# Nanobody replacements against a DUF3368 domain protein

The target is a DUF3368 domain-containing protein from Euryarchaeota: MLVFDATPLIYLAKVGKLHLIGNISEKKVIPASVFEEVVVKGKEAGKTDALIIERLIEQGVFQVTEVKETDAHRELMKNKKLSKADVEVLALAKVEDGFAIVDEDYARWVAEVEDIKCGGTIYLIFSLLEKGVITKREAREIVDGIIEKGWFCSTDLYARILRRLEEKYH

The starting nanobody, numbered sequentially like the target: QVQLQESGGGLVQAGGSLRLSCAASGSISSIIYMGWYRQAPGKEREFVAAIDFLGFKSYADSVKGRFTISRDNAKNTVYLQMNSLKPEDTAVYYCAVYFMPRSTKKYWGQGTQVTVSS

Predicted complex (target, then binder):
């Protein structure tokens, strides 16, 4: 199970590449709070990425799930640096022994401390590259495209992405 | 079918150093997270350090500045250099690995004992 936060969904939709996540065999889940943010509020704001995300949900690529209040959820709620959406993503991933798809550094650090598997948008892009779904050129274009659309990328992260893309893939 | 081979544990006096290693083999991908966790007797397993597939490093606050994680990508091996060891660092140290795209399973080593005498 892959549990998605808002940022990976928004930016992959903005570059027209979110459908490629359907090539990952694991169940892809969007917590109800994330759905509210990226689809419901996104449509109210007139965002075209919201329509793309909604269509992929309707097609069964992603499933929307209610997040139950568990011991993990209650413990994570004590952390005031986590958003409500971050808590739902991390709590669901913990209970289901799933993979949290998050870009925020603090949420990633919490995942490591809580023994929750995690990765971000770049991790998804490189997973598609390794599966042969996209080429190195396409991976670079997606990375550059999401940055152009407003995805935060430090110069250190960008240099590491480029260095990794120089490695051989079959 | 991932195999993890841990080494480098042992007995050391406080203020001493040890280097742990963990080699991953089998059906592995280049998109790999490798980390170290530890469990002291009567306590829950806790995070120590990790390195992601891009080489970003994370440390628990209790070890920051004393421990250094590194990786040899050609050997799929992670290292934990443990300096200025304290009795509180006494635990079984576990290597953990997970990756995509084919499996979201987390793989654990058998553990290696680190004992720091005062």
């Amino acid at each position: 199970m892959l549990v998605f936060d808002a940022t990976p969904l928004i930016y992959l939709a903005k570059v027209g590449k979110l459908h490629l996540i359907g090539n990952i065999s694991e169940k892809k889940v969007i917590p109800a709070s994330v759905f509210e943010e990226v689809v419901v509020k996104g449509k109210e704001a007139g965002k075209t990425d919201a329509l793309i995300i909604e269509r992929l949900i309707e097609q069964g690529v992603f499933q929307v799930t209610e997040v139950k209040e568990t011991d993990a959820h209650r413990e994570l709620m004590k952390n005031k640096k986590l958003s409500k959406a971050d808590v739902e993503v991390l709590a669901l991933a913990k209970v289901e022994d799933g993979f949290a798809i998050v870009d925020e550094d603090y949420a990633r650090w919490v995942a490591e401390v809580e023994d929750i598997k995690c990765g971000g948008t770049i991790y998804l892009i490189f997973s598609l590259l390794e599966k042969g779904v996209i080429t190195k050129r396409e991976a670079r274009e997606i990375v550059d495209g999401i940055i152009e659309k407003g995805w935060f990328c430090s110069t250190d992260l960008y240099a590491r992405i480029l260095r990794r893309l120089e490695e051989k893939y079959h | 079918q991932v195999q993890l081979q841990e080494s480098g544990g042992g007995l050391v006096q406080a203020g001493g150093s040890l280097r742990l290693s963990c080699a991953a083999s089998g059906s592995i991908s280049s998109i790999i997270y490798m980390g170290w966790y530890r469990q002291a007797p009567g306590k829950e397993r806790e995070f120590v350090a990790a390195i992601d597939f891009l080489g970003f490093k994370s440390y628990a606050d209790s070890v920051k500045g004393r421990f250094t994680i590194s990786r040899d990508n050609a050997k799929n091996t992670v290292y934990l250099q443990m300096n200025s060891l304290k009795p509180e660092d006494t635990a079984v140290y576990y290597c953990a690995v997970y990756f995509m795209p084919r499996s979201t399973k987390k793989y654990w080593g058998q553990g290696t004992q680190v004992t720091v005498s005062s």

All structures and effects here come from computation, not experiment.

## F56G/F99Y

Problem: Does F56G/F99Y hurt the nanobody's binding?

Solution: Yes, predicted binding suffers greatly. In CDR2, Phe56 lies against the target's Leu157 and Arg160, whereas glycine, lacking a side chain, only grazes target Arg163. In CDR3, the binder's Phe99 brushes target Tyr123, and tyrosine finds no lasting partner. Lost nonpolar packing at 56 is a plausible cause, though the replacements are not separated. The starting design remains the template, the best design so far.

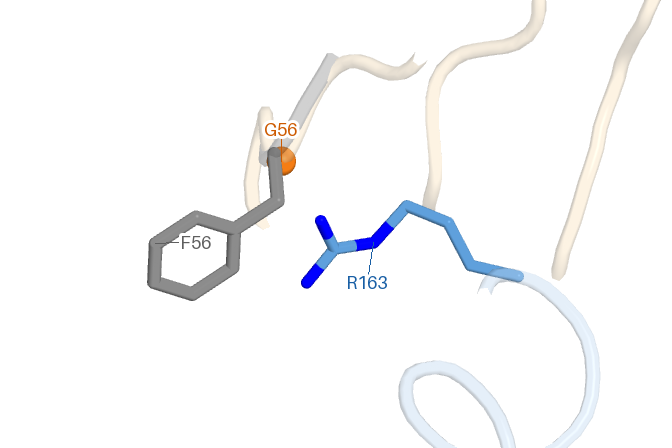
F56G near target Arg163, with the old binder overlaid on the new pose (old side chain gray, new orange, target blue). Only one of the repeated predictions is pictured each time, with dashes for its possible hydrogen bonds; only those that persist from model to model count as bonds in the text.

## Y33T

Problem: Suppose Y33T were introduced. What would happen to binding?

Solution: It would likely improve. Tyr33 in CDR1 packs against and hydrogen-bonds to target Glu112, which the shorter threonine hardly reaches. The binder's Ser58 also loses its bond to Glu112, but its Tyr98 gains one. Removing the bulky ring may let CDR3 settle closer to this glutamate. This mutant becomes the template.

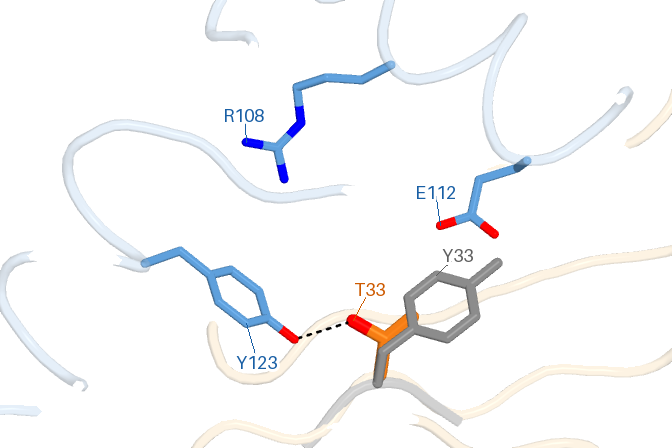
Y33T with target Arg108, Glu112 and Tyr123.

## I31P/M100I

Problem: Does I31P/M100I give better affinity than the template has?

Solution: No, predicted affinity is far poorer. In the template, CDR1's Ile31 rests on the target's helical Tyr123, Phe126 and Glu130, and CDR3's Met100 on target Leu2, Phe99 and Tyr123. The mutant cannot be placed reliably, so its contacts are unknown. Proline restricts the backbone and may distort CDR1. The template stays.

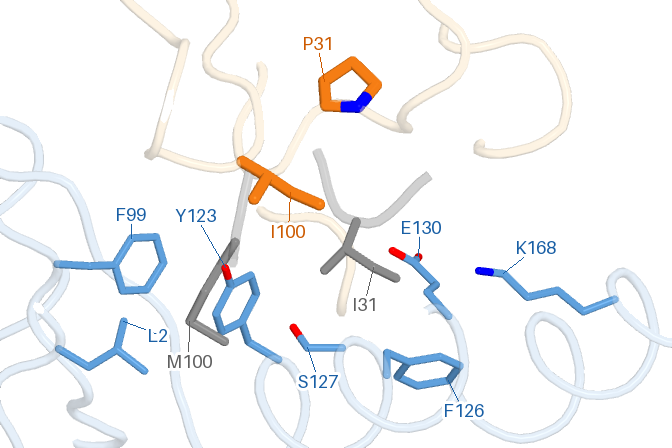
I31P/M100I with target residues including Phe99, Tyr123, Phe126 and Glu130.

## S29Y/I32N/M100I/T104G

Problem: Could you help me understand how S29Y/I32N/M100I/T104G affects recognition of the target?

Solution: Modelled recognition suffers badly. None of the new residues holds a consistent contact. The binder loses Ser29's hydrogen bond to target Glu130, Met100's packing and Thr104's backbone bond to target Lys117. Even its unchanged Asp52 loses a salt bridge to target Arg108, suggesting a broad disturbance. The template is kept.

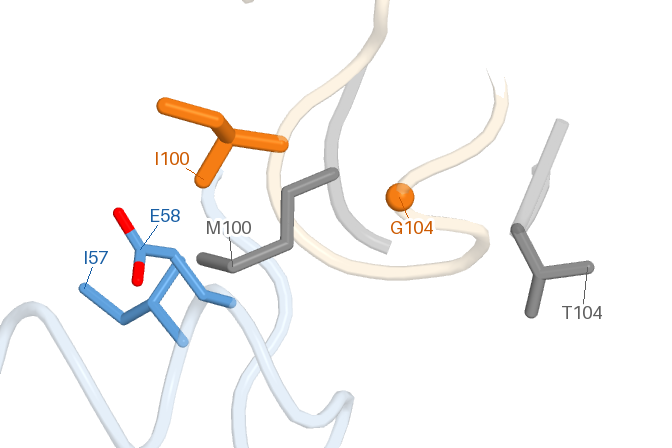
M100I and T104G near target Ile57 and Glu58, with the old binder overlaid on the new pose.

## F53Y/M100Y

Problem: Does F53Y/M100Y hurt binding?

Solution: Yes, predicted binding drops sharply. Phe53 in CDR2 sits among target Ile122, Tyr123, Phe126 and Arg164. Tyrosine hydrogen-bonds to the backbone of that Tyr123 but gives up Ile122 and Arg164. The binder's Tyr100 touches more than methionine does, adding target Ile24, Glu26 and Ser127, while its Ser30 loses a backbone bond to target Glu130. Despite the added contacts, the larger side chains may shift the loops unfavorably. The template stands.

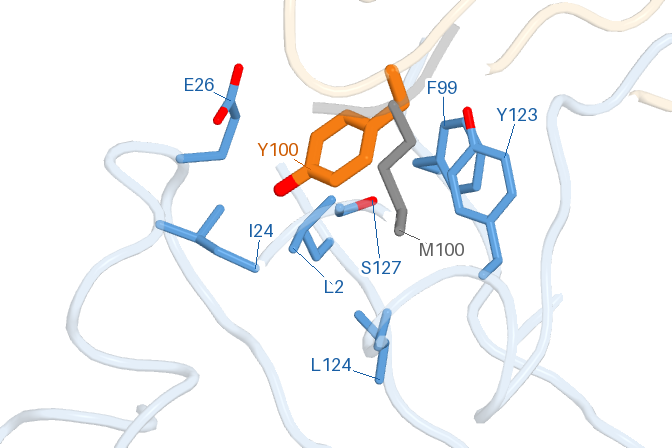
M100Y with target residues including Leu2, Ile24, Glu26, Phe99 and Tyr123.

## I32L/Y59R

Problem: Suppose I32L/Y59R were introduced. How would binding respond?

Solution: It would probably weaken greatly. Leucine at CDR1 position 32 loses a faint touch on target Tyr123, while CDR2 position 59 keeps its backbone bond to target Trp109. The binder's Ser30 again loses its backbone bond to target Glu130, but these modest changes hardly explain so large a fall. Neither replacement is kept.

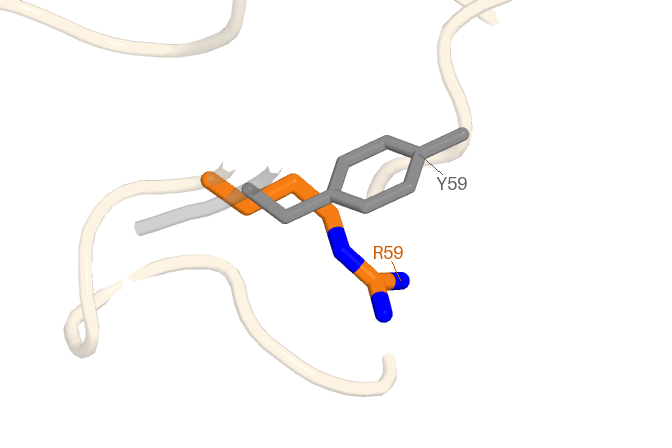
Y59R, with no target residue near enough to draw.

## S30T/I32N/F56I/M100I

Problem: Does S30T/I32N/F56I/M100I give better affinity than the template has?

Solution: Yes, predicted affinity is better. In CDR1, Thr30 preserves serine's bonds to target Glu130 and Arg164 and adds a side-chain bond to that arginine, while Asn32 still just skims target Tyr123. Ile56 keeps packing on target Arg160, though not Leu157, and Ile100 retains methionine's nonpolar partners. No single replacement can be credited, but I32N and M100I evidently need not be harmful. All four enter the template.

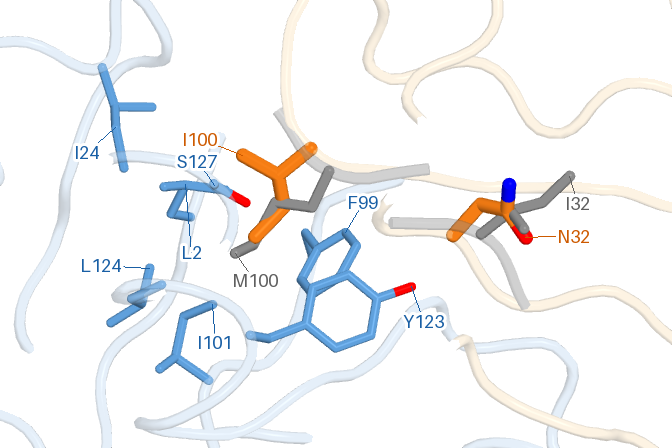
M100I and I32N with target residues including Leu2, Phe99 and Tyr123.

## F53I/S58T/T104R/K106R

Problem: I wonder how F53I/S58T/T104R/K106R affects recognition.

Solution: Predicted recognition is much worse. No dependable binding arrangement emerges. The replacements remove the binder's Phe53 ring from its largely nonpolar site, alter the scarcely engaged Ser58, and put arginines where Thr104 meets target Glu26 and Lys117 and where Lys106 pairs with target Asp115. Losing the ring is one possible cause. The template is unchanged.

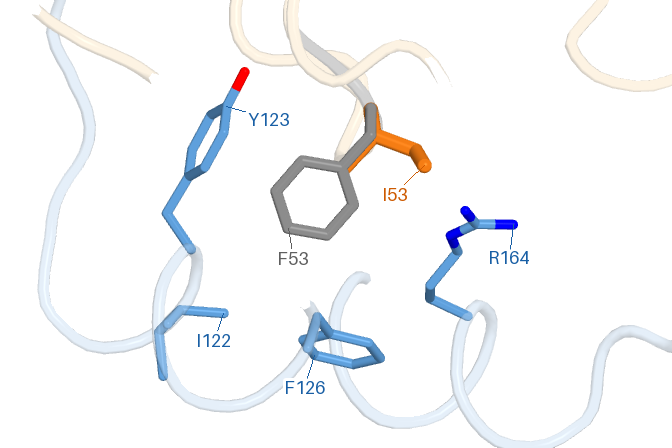
F53I overlaid on the earlier pose, with target Ile122, Tyr123, Phe126 and Arg164.

## S29Y/I31P/P101G/S103A

Problem: Does S29Y/I31P/P101G/S103A hurt binding?

Solution: Yes, it is predicted to hurt severely. The mutant has no trustworthy placement. The binder's Pro101 and Ser103 have little contact to lose, whereas its Ser29 and Ile31 both engage the helix bearing target Glu130. Suspicion therefore falls on CDR1, although glycine could also loosen CDR3. The template stays.

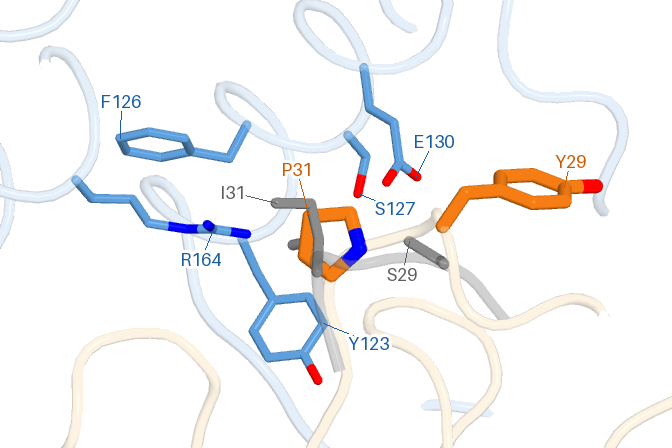
I31P and S29Y overlaid on the earlier pose, with target residues including Tyr123, Phe126 and Glu130.

## S103P

Problem: Suppose S103P were introduced. What would happen to binding?

Solution: Probably little change at all. Serine and proline at this CDR3 position both only graze the target's loop residue Glu26. The loop seems to tolerate the stiffer backbone without profiting from it. The template keeps serine.

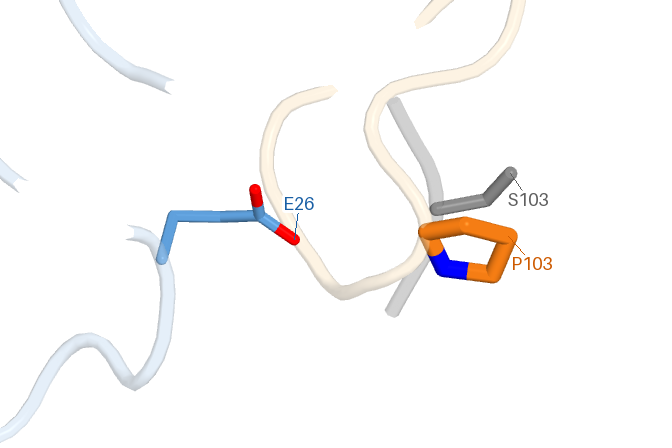
S103P beside target Glu26.

## S29F

Problem: Does S29F give better affinity than the template has?

Solution: No, computed affinity is far poorer. Phenylalanine cannot reproduce the hydrogen bond from the binder's Ser29 to target Glu130, and the complex cannot be modelled with confidence. This lone replacement suggests that a bulky ring suits the polar spot badly, consistent with both S29Y mutants. The template is retained.

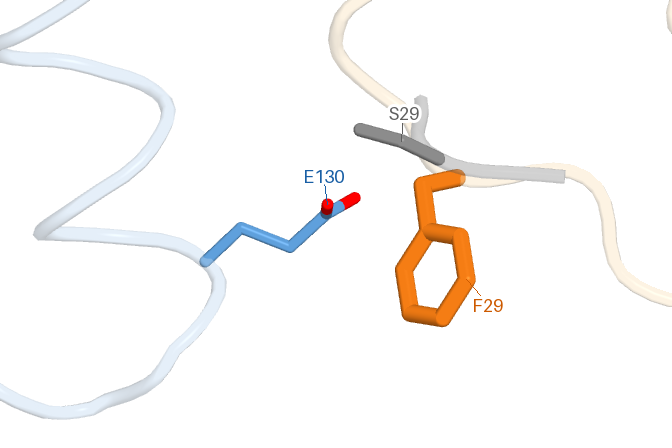
S29F overlaid on the earlier pose, beside target Glu130.

## S29A/T30I/F53I/K105F

Problem: Could you explain the effect of S29A/T30I/F53I/K105F on recognition?

Solution: Modelled recognition deteriorates greatly. The mutant finds no convincing position on the target. The binder's Ser29 and Thr30 lose the hydroxyls that bond to target Glu130, and Phe53 loses its ring. Its Lys105 only brushes target Lys117, so the other three seem likelier causes. None is kept.

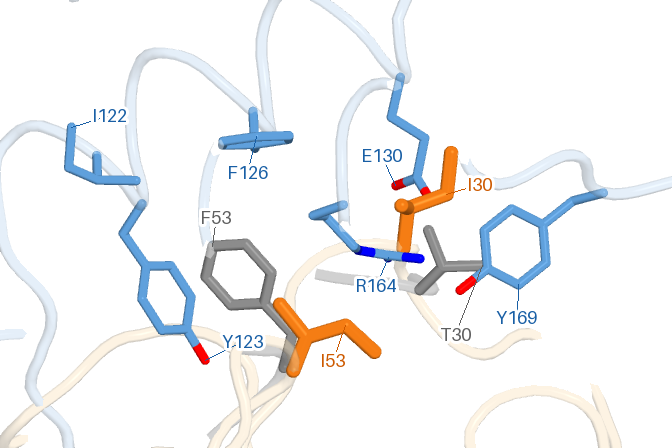
T30I and F53I overlaid on the earlier pose, with target residues including Phe126, Glu130 and Arg164.

## G55L/Y98V/I100R/R102P

Problem: Does G55L/Y98V/I100R/R102P hurt binding?

Solution: Yes, predicted binding is far weaker. The binder's Leu55 keeps glycine's backbone bond to target Arg160, and position 102 stays peripheral. Val98, however, loses tyrosine's hydrogen bonds to target Glu112 and the Cys118 backbone. Arg100 trades packing on target Leu2 and Phe99 for a salt bridge to Glu130, close to the like-charged Arg164. The binder's Ser29 and Thr30 also lose bonds, so the new ion pair probably costs more than it supplies. The template stands.

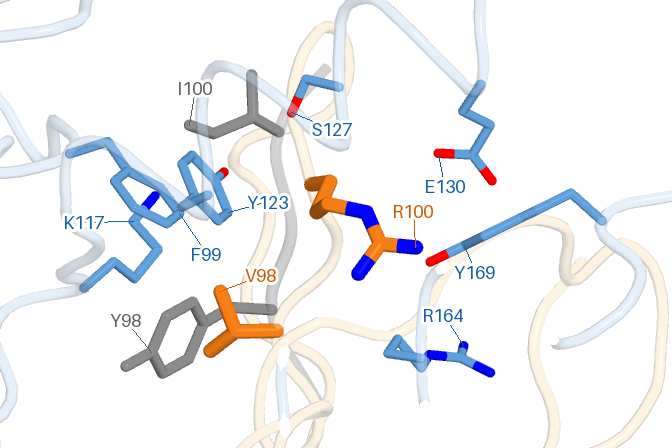
I100R and Y98V with target residues including Phe99, Lys117, Glu130 and Arg164.

## P101L/S103P

Problem: Suppose P101L/S103P were introduced. How would binding fare?

Solution: It would likely improve. The binder's Pro101 has no steady partner, but leucine lies against target Glu130 and Lys131, presumably along their hydrocarbon portions. Pro103 now nestles among target Leu2, Glu26, Phe99 and Tyr123. This apparently outweighs the bonds lost from Ser29 to target Glu130 and from Thr30 to target Arg164. Since S103P alone changes little, the gain seems to need P101L, perhaps to reshape CDR3. Both join the template.

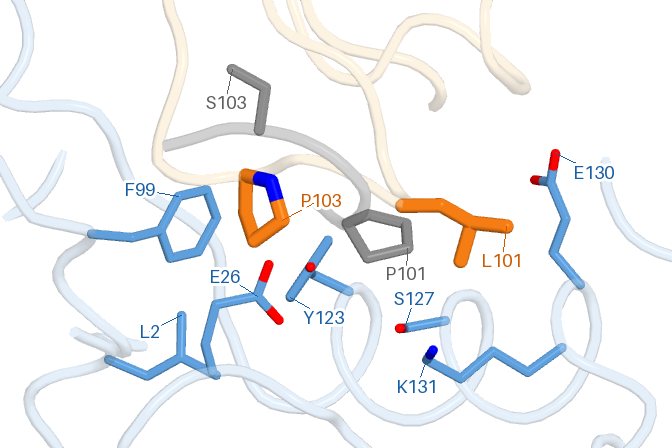
P101L/S103P with target residues including Phe99, Tyr123, Glu130 and Lys131, with the old binder overlaid on the new pose.

## L54S/R102L

Problem: Does L54S/R102L give better affinity than the template has?

Solution: No, expected affinity is much poorer. No reliable complex is obtained. CDR2's Leu54 packs among target Ile122, Arg160, Ile161 and Arg164, a space that small, polar serine is unlikely to fill. The binder's Arg102 hardly meets target Glu26, making L54S the likelier cause. The template stays.

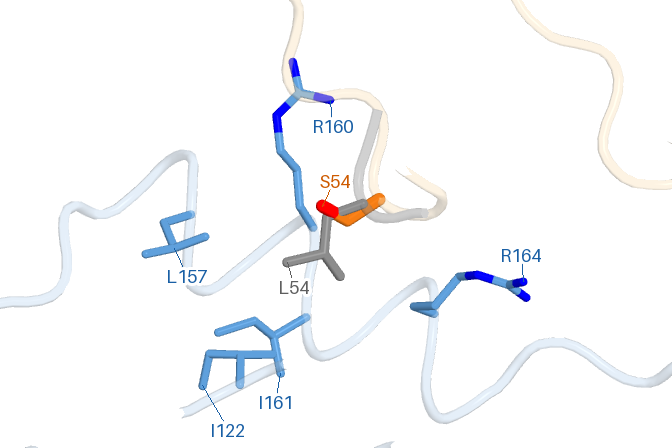
L54S overlaid on the earlier pose, with target Ile122, Leu157, Arg160, Ile161 and Arg164.

## What this target wants

The best design carries S30T/I32N/Y33T/F56I/M100I/P101L/S103P and is predicted, with a confident interface, to bind far better than the start: QVQLQESGGGLVQAGGSLRLSCAASGSISTINTMGWYRQAPGKEREFVAAIDFLGIKSYADSVKGRFTISRDNAKNTVYLQMNSLKPEDTAVYYCAVYFILRPTKKYWGQGTQVTVSS

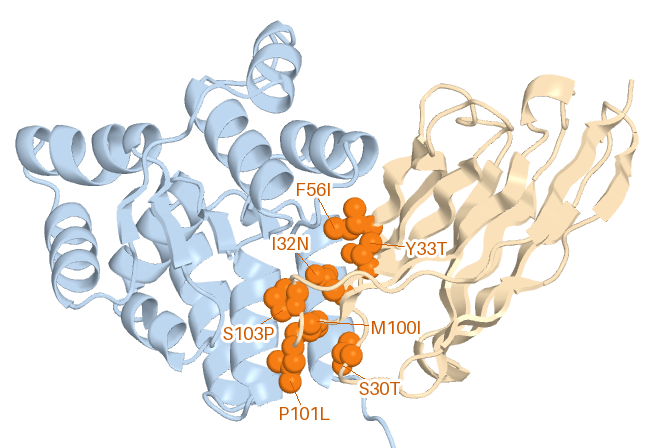
The final complex, with the target pale blue, the binder pale orange and changed side chains as orange spheres.

The predictions favor nonpolar cover for the target's helices around Ile122, Tyr123, Phe126 and Ile161, supplied by the binder's Phe53, Leu54 and Ile100. Leu101 with Pro103 extends that cover to target Lys131, Leu2 and Phe99, and the binder's Tyr98 packs on target Phe99 and Lys117.

Around this core, they favor small hydroxyl-bearing residues at binder positions 29, 30 and 33, with Thr30 bonding to target Glu130. Complementary charges complete the interface: the binder's Asp52 pairs with target Arg108, and its Lys106 with target Asp115.

The clearest thing to avoid is an aromatic ring at binder position 29. Proline at 31, tyrosine or isoleucine at 53, serine at 54, glycine at 56, valine at 98, and arginine or tyrosine at 100 also look unfavorable, though each appears only alongside other replacements.